# Side-chain changes in a nanobody against an RxLR effector protein

The target is an RxLR effector protein from the Patescibacteria group.

Target sequence: MKLGDFARKHKTLFWSTNAYDQLDERAVVEAVLNYGDWETVKELFSIIGIKRTAEVFREWTRPELSRTNYYPKITHYFRLYFDRYAH

Starting nanobody, numbered sequentially along the chain: QVQLVESGGGSVQAGGSLRLSCAASGYISSDFSTGWFRQAPGKEREGVAALSWSRGKTYYADSVKGRFTVSLDNAKNTVYLQMNSLKPEDTALYYCAAVDLGGYFPPLPEIMDYWGQGTQVTVSA

Here is the predicted structure of the unmutated complex.
């Protein structure tokens, strides 16, 4: 399944666009981790892999960034989750 | 501030059932989630089941799916864990825990804001 097909299936997470095939991986990961339920998160892992999801998440939650698009508790949760399961 | 009190633990034969309760008191937010954890001797504490109070979404560890059911009695601010078809492997100290972060599962011990003191479940072969 391509990311555009995944975004189309979960369009409530991508309310700001109908151009699902133009969504990049960063935008998809941000929406799913911030707003998706656990089943949606697992589906994302099956498409791009847990390691790749963690890489994207870590890149855009680096402490050096002046701002992030992730909610603070979401950041805290997924840092712990990926440290445990996605070395 | 929230307090959690577990009850309902005990001893049962394999194949039997128990129902655990987790009564919550204090300020309960709209994003409140309750998780059940267990810890057997010599093992790490593991998440077993969880429930989002506002969304009604549930989580179950693979080892308990189909056997355990988590539910909420909103009027009593109490979460239940119905444990059926119990196995000796389910023997553990069971903890109720809660976090003001709805919908994120599996539950991780490090994210929980509130903990109960635990209730023992012992399943005999």
């Amino acid at each position: 399944m391509k990311l555009g097909d995944f975004a189309r299936k979960h369009k409530t997470l991508f309310w700001s666009t109908n151009a699902y095939d133009q969504l990049d991986e960063r935008a998809v990961v941000e929406a799913v981790l911030n707003y998706g339920d656990w089943e949606t998160v697992k589906e994302l892992f099956s498409i791009i892999g847990i390691k790749r999801t963690a890489e994207v998440f870590r890149e855009w939650t680096r402490p050096e960034l002046s701002r992030t698009n992730y909610y603070p508790k979401i950041t805290h949760y997924f840092r712990l989750y990926f440290d445990r399961y996605a070395h | 501030q929230v307090q959690l009190v577990e009850s309902g633990g005990g001893s049962v034969q394999a194949g039997g059932s128990l129902r655990l309760s987790c009564a919550a008191s204090g300020y309960i937010s709209s994003d409140f989630s309750t998780g059940w954890f267990r810890q057997a001797p010599g093992k790490e504490r593991e998440g077993v089941a969880a429930l989002s109070w506002s969304r009604g979404k549930t989580y179950y560890a693979d080892s308990v799916k189909g056997r355990f059911t988590v539910s909420l009695d909103n009027a009593k601010n109490t979460v239940y864990l119905q444990m059926n078809s119990l196995k000796p492997e389910d023997t553990a100290l069971y903890y109720c825990a809660a976090v003001d972060l709805g919908g994120y599962f599996p539950p991780l011990p490090e994210i929980m804001d509130y903990w109960g003191q635990g209730t023992q479940v012992t399943v005999s072969a």

All structures and effects described here are computed, not measured by experiment.

## The CDR3 loop

Trial 1 makes the binder mutant G103R, and predicted target binding is enhanced. Glycine has no lasting contact with the target, whereas arginine lies against target Y35 and hydrogen-bonds to the backbone of N34 and G36. Its long reach and hydrogen-bond donors probably suit this exposed backbone. The mutant becomes the running best.

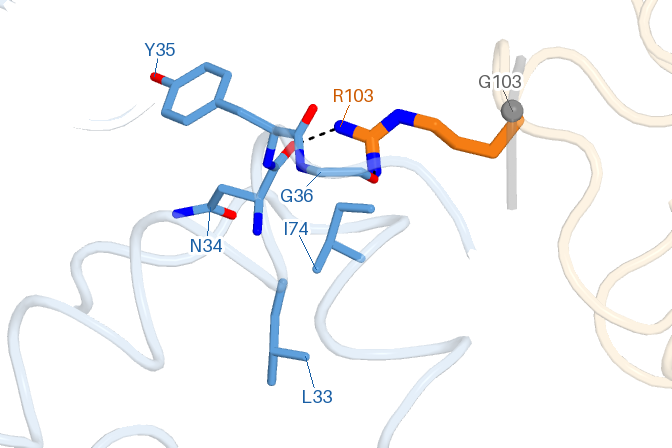
G103R beside target N34, Y35 and G36, with the old side chain gray, the new one orange and target residues blue. Throughout, dashed lines are the polar contacts of just the one model drawn; the text goes by what most predictions agree on, which may be fewer bonds.

Trial 2 tests variant I111F, which shows a predicted gain in affinity. Isoleucine meets target H76 and Y77; phenylalanine keeps both and extends to K73 and L80. The ring covers more of this helix, although coverage alone need not explain the gain. F111 is carried forward.

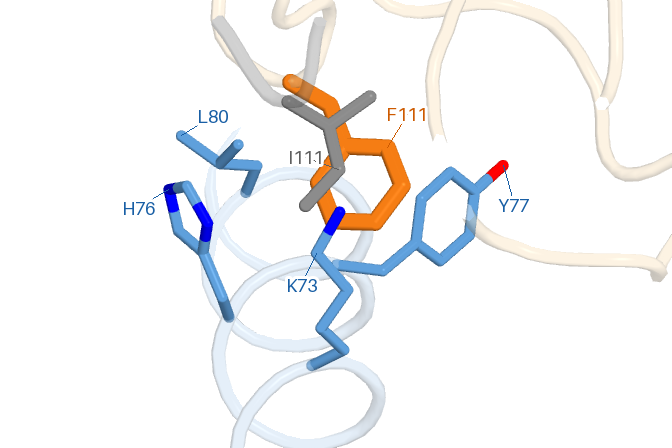
I111F with target K73, H76, Y77 and L80.

In trial 3, the computed verdict on L101F with Y104A is greatly improved binding. In the running best, L101 has no settled contact, while the new F101 rests against target K73 and I74. Y104 leans on target W38, which alanine only grazes. Binder Y59 gains contact with W38 and F105 with target D37, while R103 loses a hydrogen bond to the target's L33 backbone. Removing the bulky tyrosine may let its neighbours settle, but this trial cannot divide the credit. Both changes join the running best.

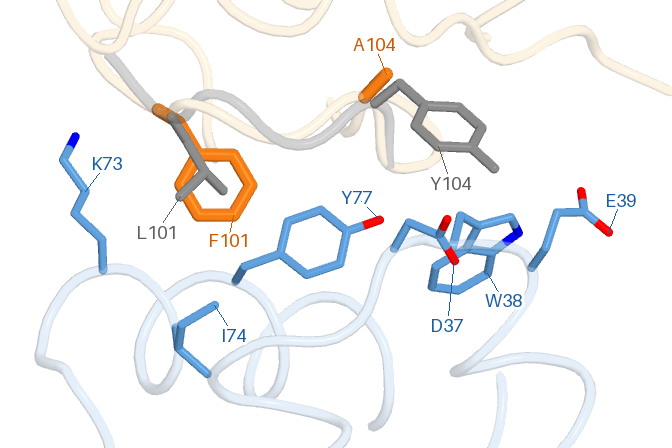
L101F and Y104A near target W38, K73, I74 and Y77.

## Aromatic contacts around target Y77

In trial 4, predicted affinity following F105Y is maintained. Tyrosine keeps the phenylalanine's contacts with target D37, W38, Y77 and F78, and adds a hydrogen bond to the G36 backbone. The site seems to accommodate the hydroxyl without rewarding it, so F105 stays.

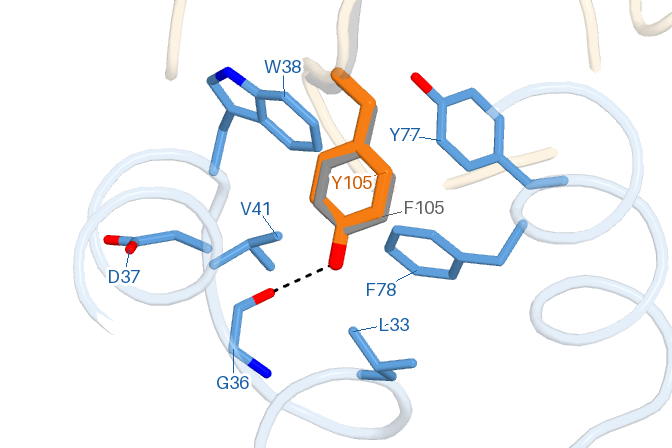
F105Y among target G36, D37, W38, Y77 and F78.

In trial 5, the F111N variant is predicted to bind about as well as the running best. Asparagine loses target K73 and only brushes H76, Y77 and L80. Binder D113 also loses its salt bridge to K73, while P106 gains contact with target Y81. The contacts do not explain why asparagine matches phenylalanine when isoleucine falls short. F111 is retained.

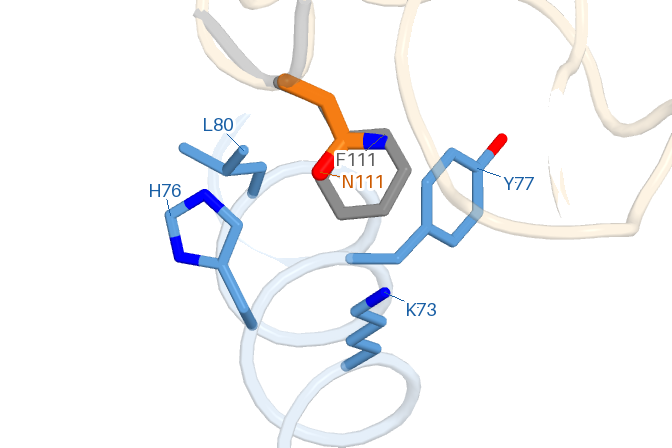
F111N with target K73, H76, Y77 and L80.

Trial 6 introduces F105I, and the computed result is weaker binding. Isoleucine keeps target W38 and Y77 but loses D37 and F78. Binder R103 shifts too, leaving target Y35 and gaining I74 and a hydrogen bond to the L33 backbone. Since tyrosine is tolerated, the site appears to need the reach and flat face of a ring, beyond mere hydrophobicity. The change is dropped.

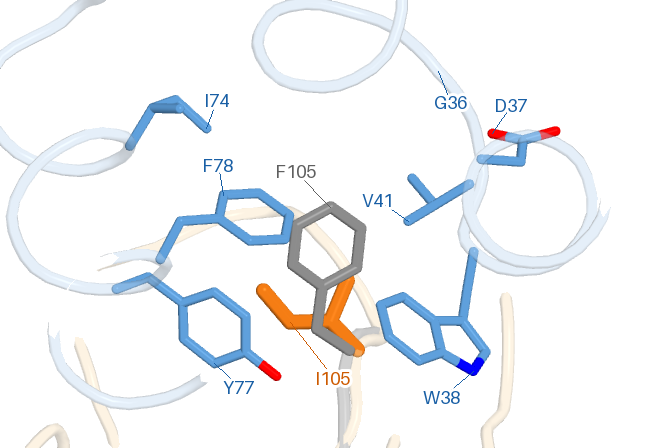
F105I among target D37, W38, Y77 and F78.

## Along the helix from target K73 to L80

Trial 7 makes mutant D113W, and predicted binding is preserved. The aspartate's salt bridge to target K73 gives way to tryptophan resting against the same lysine, which binder F111 no longer touches. Lysine offers a hydrocarbon stem as well as a charged tip, so one kind of contact may replace the other. D113 stays.

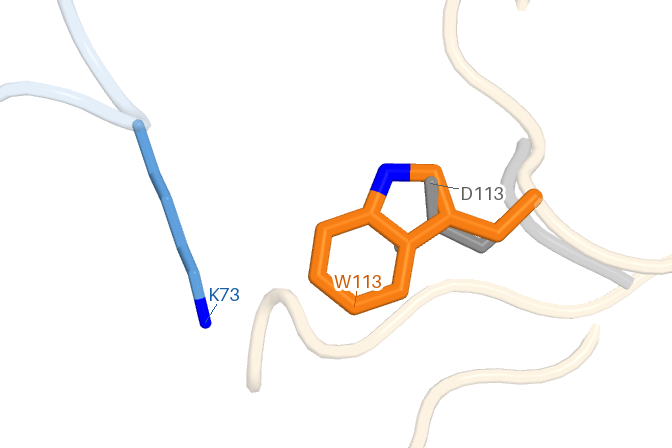
D113W beside target K73.

Trial 8 tests variant D100E, with essentially no change in predicted affinity. Aspartate makes only glancing contact with target K73; with glutamate, a backbone hydrogen bond links the two positions, and binder P106 gains target Y81. The longer acid forms no salt bridge and brings no evident advantage, so D100 remains.

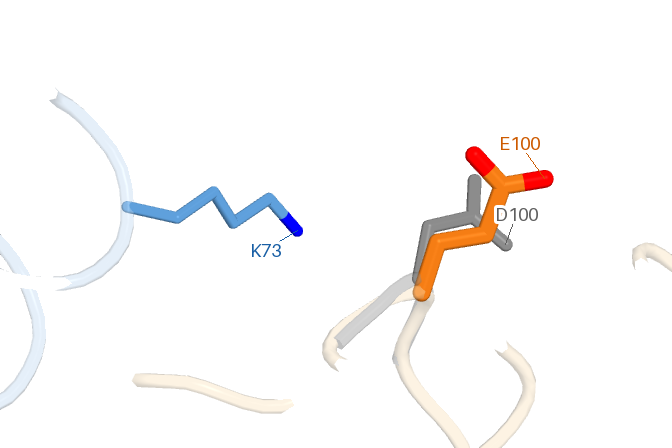
D100E beside target K73.

In trial 9, the computed verdict on L108I is unchanged binding. Both isomers sit against target Y77, L80 and Y81, suggesting that this patch is indifferent to where the side chain branches. The running best keeps leucine.

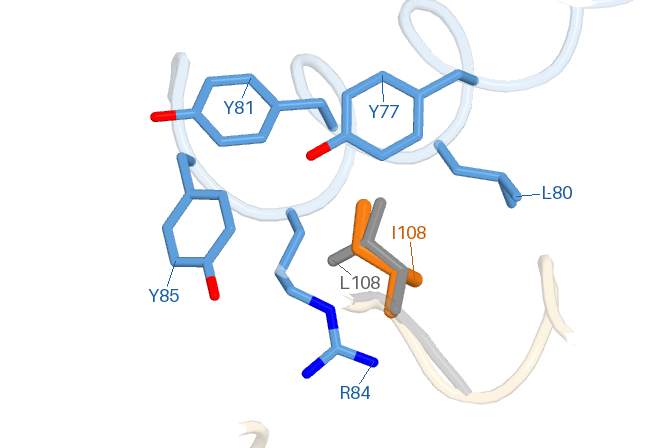
L108I with target Y77, L80 and Y81.

## The surface around target W38 and Y81

In trial 10, predicted affinity following F101S with F105P decreases sharply. Serine gives up the hold of F101 on target K73 and I74. Proline keeps only target Y77, losing D37, W38 and F78. Binder R103 loses target Y35 and trades its hydrogen bond to the N34 backbone for one to L33. Trial 6 makes the missing ring at 105 a likely contributor, but the effects of serine and of proline's backbone constraint cannot be separated out. Neither change is kept.

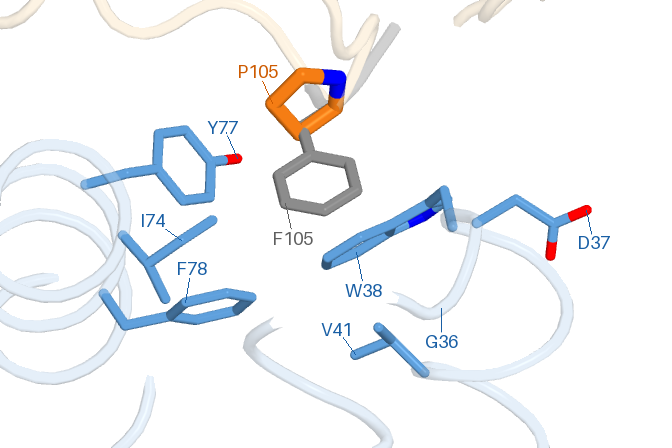
F105P among target D37, W38, Y77 and F78.

In trial 11, the variant combining F105Y and P106Q is predicted to bind about as well as the running best. Y105 again keeps the ring contacts and bonds to the target's G36 backbone. Glutamine preserves the proline's contact with target W38 and its backbone hydrogen bond with Y77, and adds a hydrogen bond to Y85. As F105Y alone is neutral, proline seems replaceable here, and the extra polar contacts yield no net gain. The running best stands.

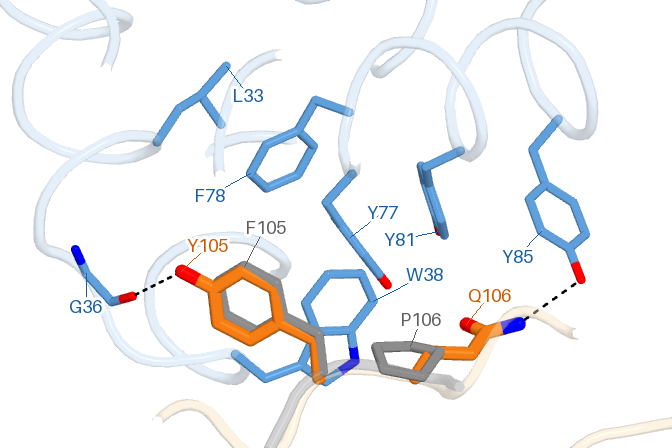
F105Y and P106Q with target G36, W38, Y77, F78 and Y85.

Trial 12 introduces L108Q, and computed binding is essentially unaltered. Glutamine still meets target Y77 and Y81 but loses L80, and binder E110 loses its salt bridge to target R84. Contact with the tyrosines, which leucine, isoleucine and glutamine all make, may be enough. L108 stays.

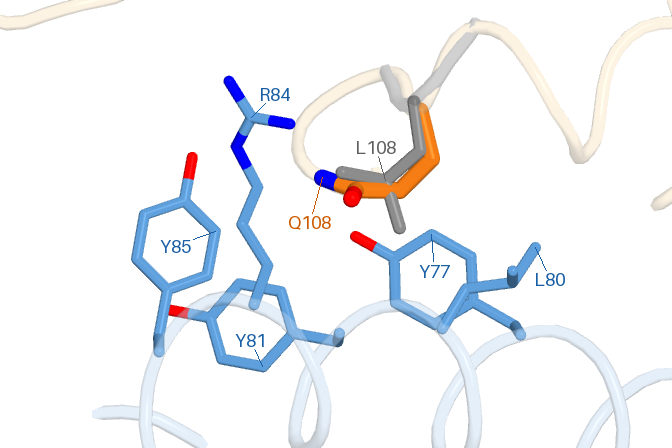
L108Q with target Y77, L80, Y81 and R84.

## Around target K73 and R84

Trial 13 makes mutant D113E, and predicted binding is preserved. Either acid forms a salt bridge with target K73, whose flexible side chain can probably absorb the difference in length. The change is not adopted.

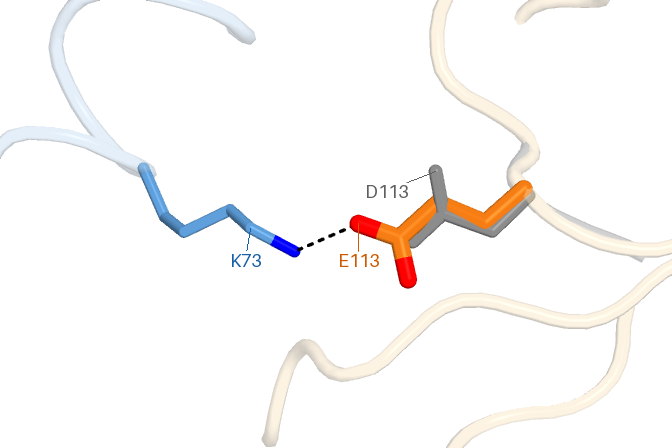
D113E beside target K73.

Trial 14 tests the variant D100L with D113G, which shows a large loss in predicted affinity. Position 100 goes from grazing target K73 to a backbone hydrogen bond with it, while glycine loses the salt bridge and makes no lasting contact. Farther off, binder F105 loses its packing against target D37, Y77 and F78, though it gains a backbone hydrogen bond with Y77. Binder A104 now meets Y77, and R103 bonds to the target's L33 backbone.

The salt bridge alone is an unlikely cause, since trials 5 and 7 lose it harmlessly. The pair may instead reshape the loop and unseat F105, with neither change identifiable as responsible. Both are discarded.

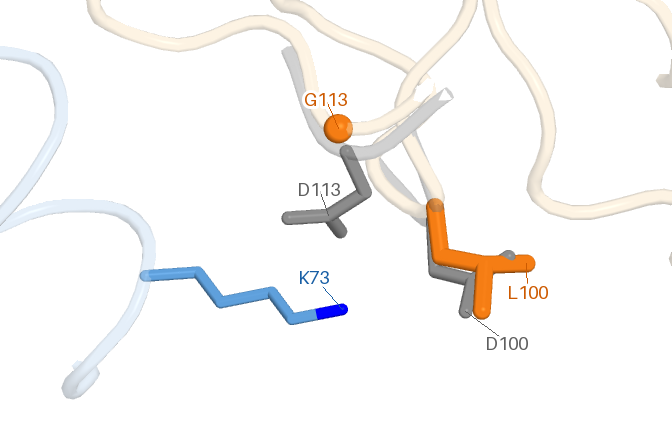
D100L and D113G beside target K73.

In trial 15, the computed verdict on F111Q is unchanged binding. Glutamine keeps target Y77 but loses K73, H76 and L80. Binder D31 replaces D113 as the salt-bridge partner of K73, and binder K57 loses its bridge to target D37. As with asparagine, the broad contact of the ring proves dispensable in the model, leaving its advantage over isoleucine unexplained. F111 remains.

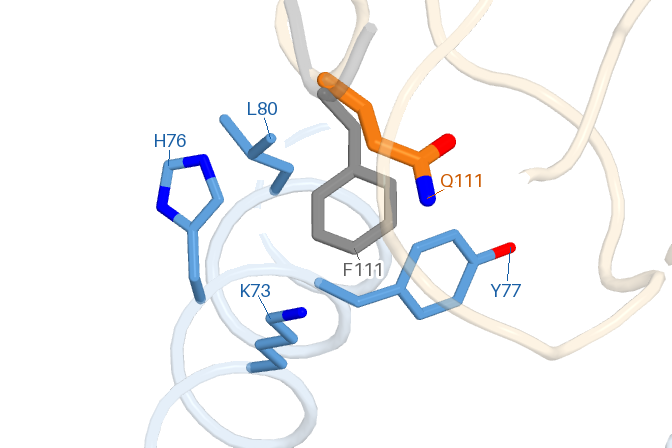
F111Q with target K73, H76, Y77 and L80.

In trial 16, predicted affinity following F101L is maintained. Leucine only skims target K73 and I74, where phenylalanine sits firmly. Because this restores the original leucine while keeping A104, it suggests that Y104A supplies most of the gain in trial 3. The running best keeps F101.

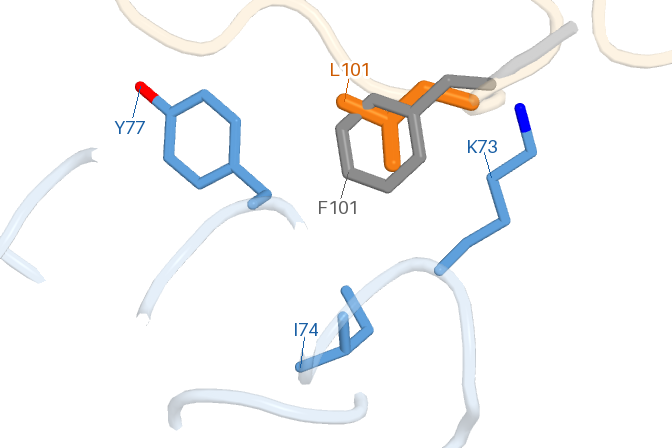
F101L with target K73, I74 and Y77.

In trial 17, the E110L variant is predicted to bind about as well as the running best. Leucine keeps the glutamate's contact with target L80 but cannot form its salt bridge to R84. Together with trial 12, this suggests that the charge pair contributes little. E110 is retained.

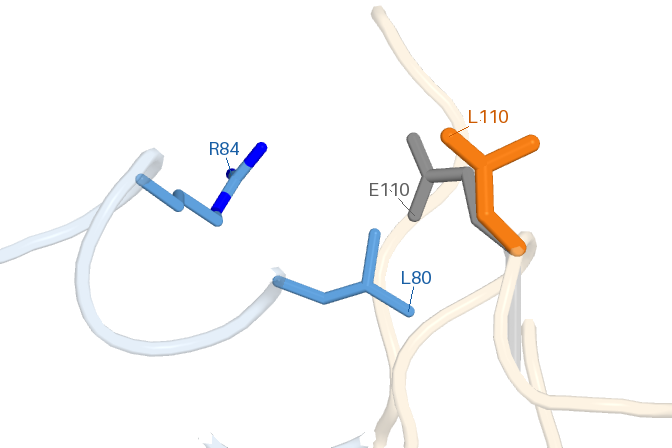
E110L with target L80 and R84.

## What the target asks of a binder

The best design overall comes from trial 3 and carries L101F, G103R, Y104A and I111F. Its modelled interface is confident, and it is predicted to bind far better than the starting nanobody.

Final sequence: QVQLVESGGGSVQAGGSLRLSCAASGYISSDFSTGWFRQAPGKEREGVAALSWSRGKTYYADSVKGRFTVSLDNAKNTVYLQMNSLKPEDTALYYCAAVDFGRAFPPLPEFMDYWGQGTQVTVSA

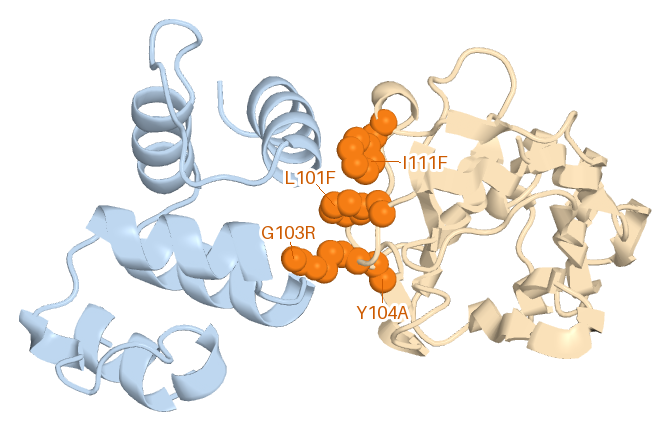
The whole final complex, with the target pale blue, the binder pale orange and side chains that differ from the start as orange spheres.

The predictions favor an interface carried by CDR3. Binder position 105 needs an aromatic ring, phenylalanine or tyrosine, against target D37, W38, Y77 and F78. Arginine is favored over glycine at 103, where it reaches target Y35 and the neighbouring backbone. At 104, a small alanine appears preferable to tyrosine.

Other positions are more permissive. Phenylalanine or leucine serves at 101. At 111, phenylalanine outperforms isoleucine, but asparagine and glutamine do about as well as the ring. Positions 106 and 108 accept glutamine, and the salt bridges from 110 to target R84 and from 113 to target K73 are each expendable.

The predictions argue against replacing the ring at 105 with isoleucine, and against the pairs F101S with F105P and D100L with D113G. All of these pull position 105 away from target D37 and F78, so keeping an aromatic ring seated there is the clearest priority.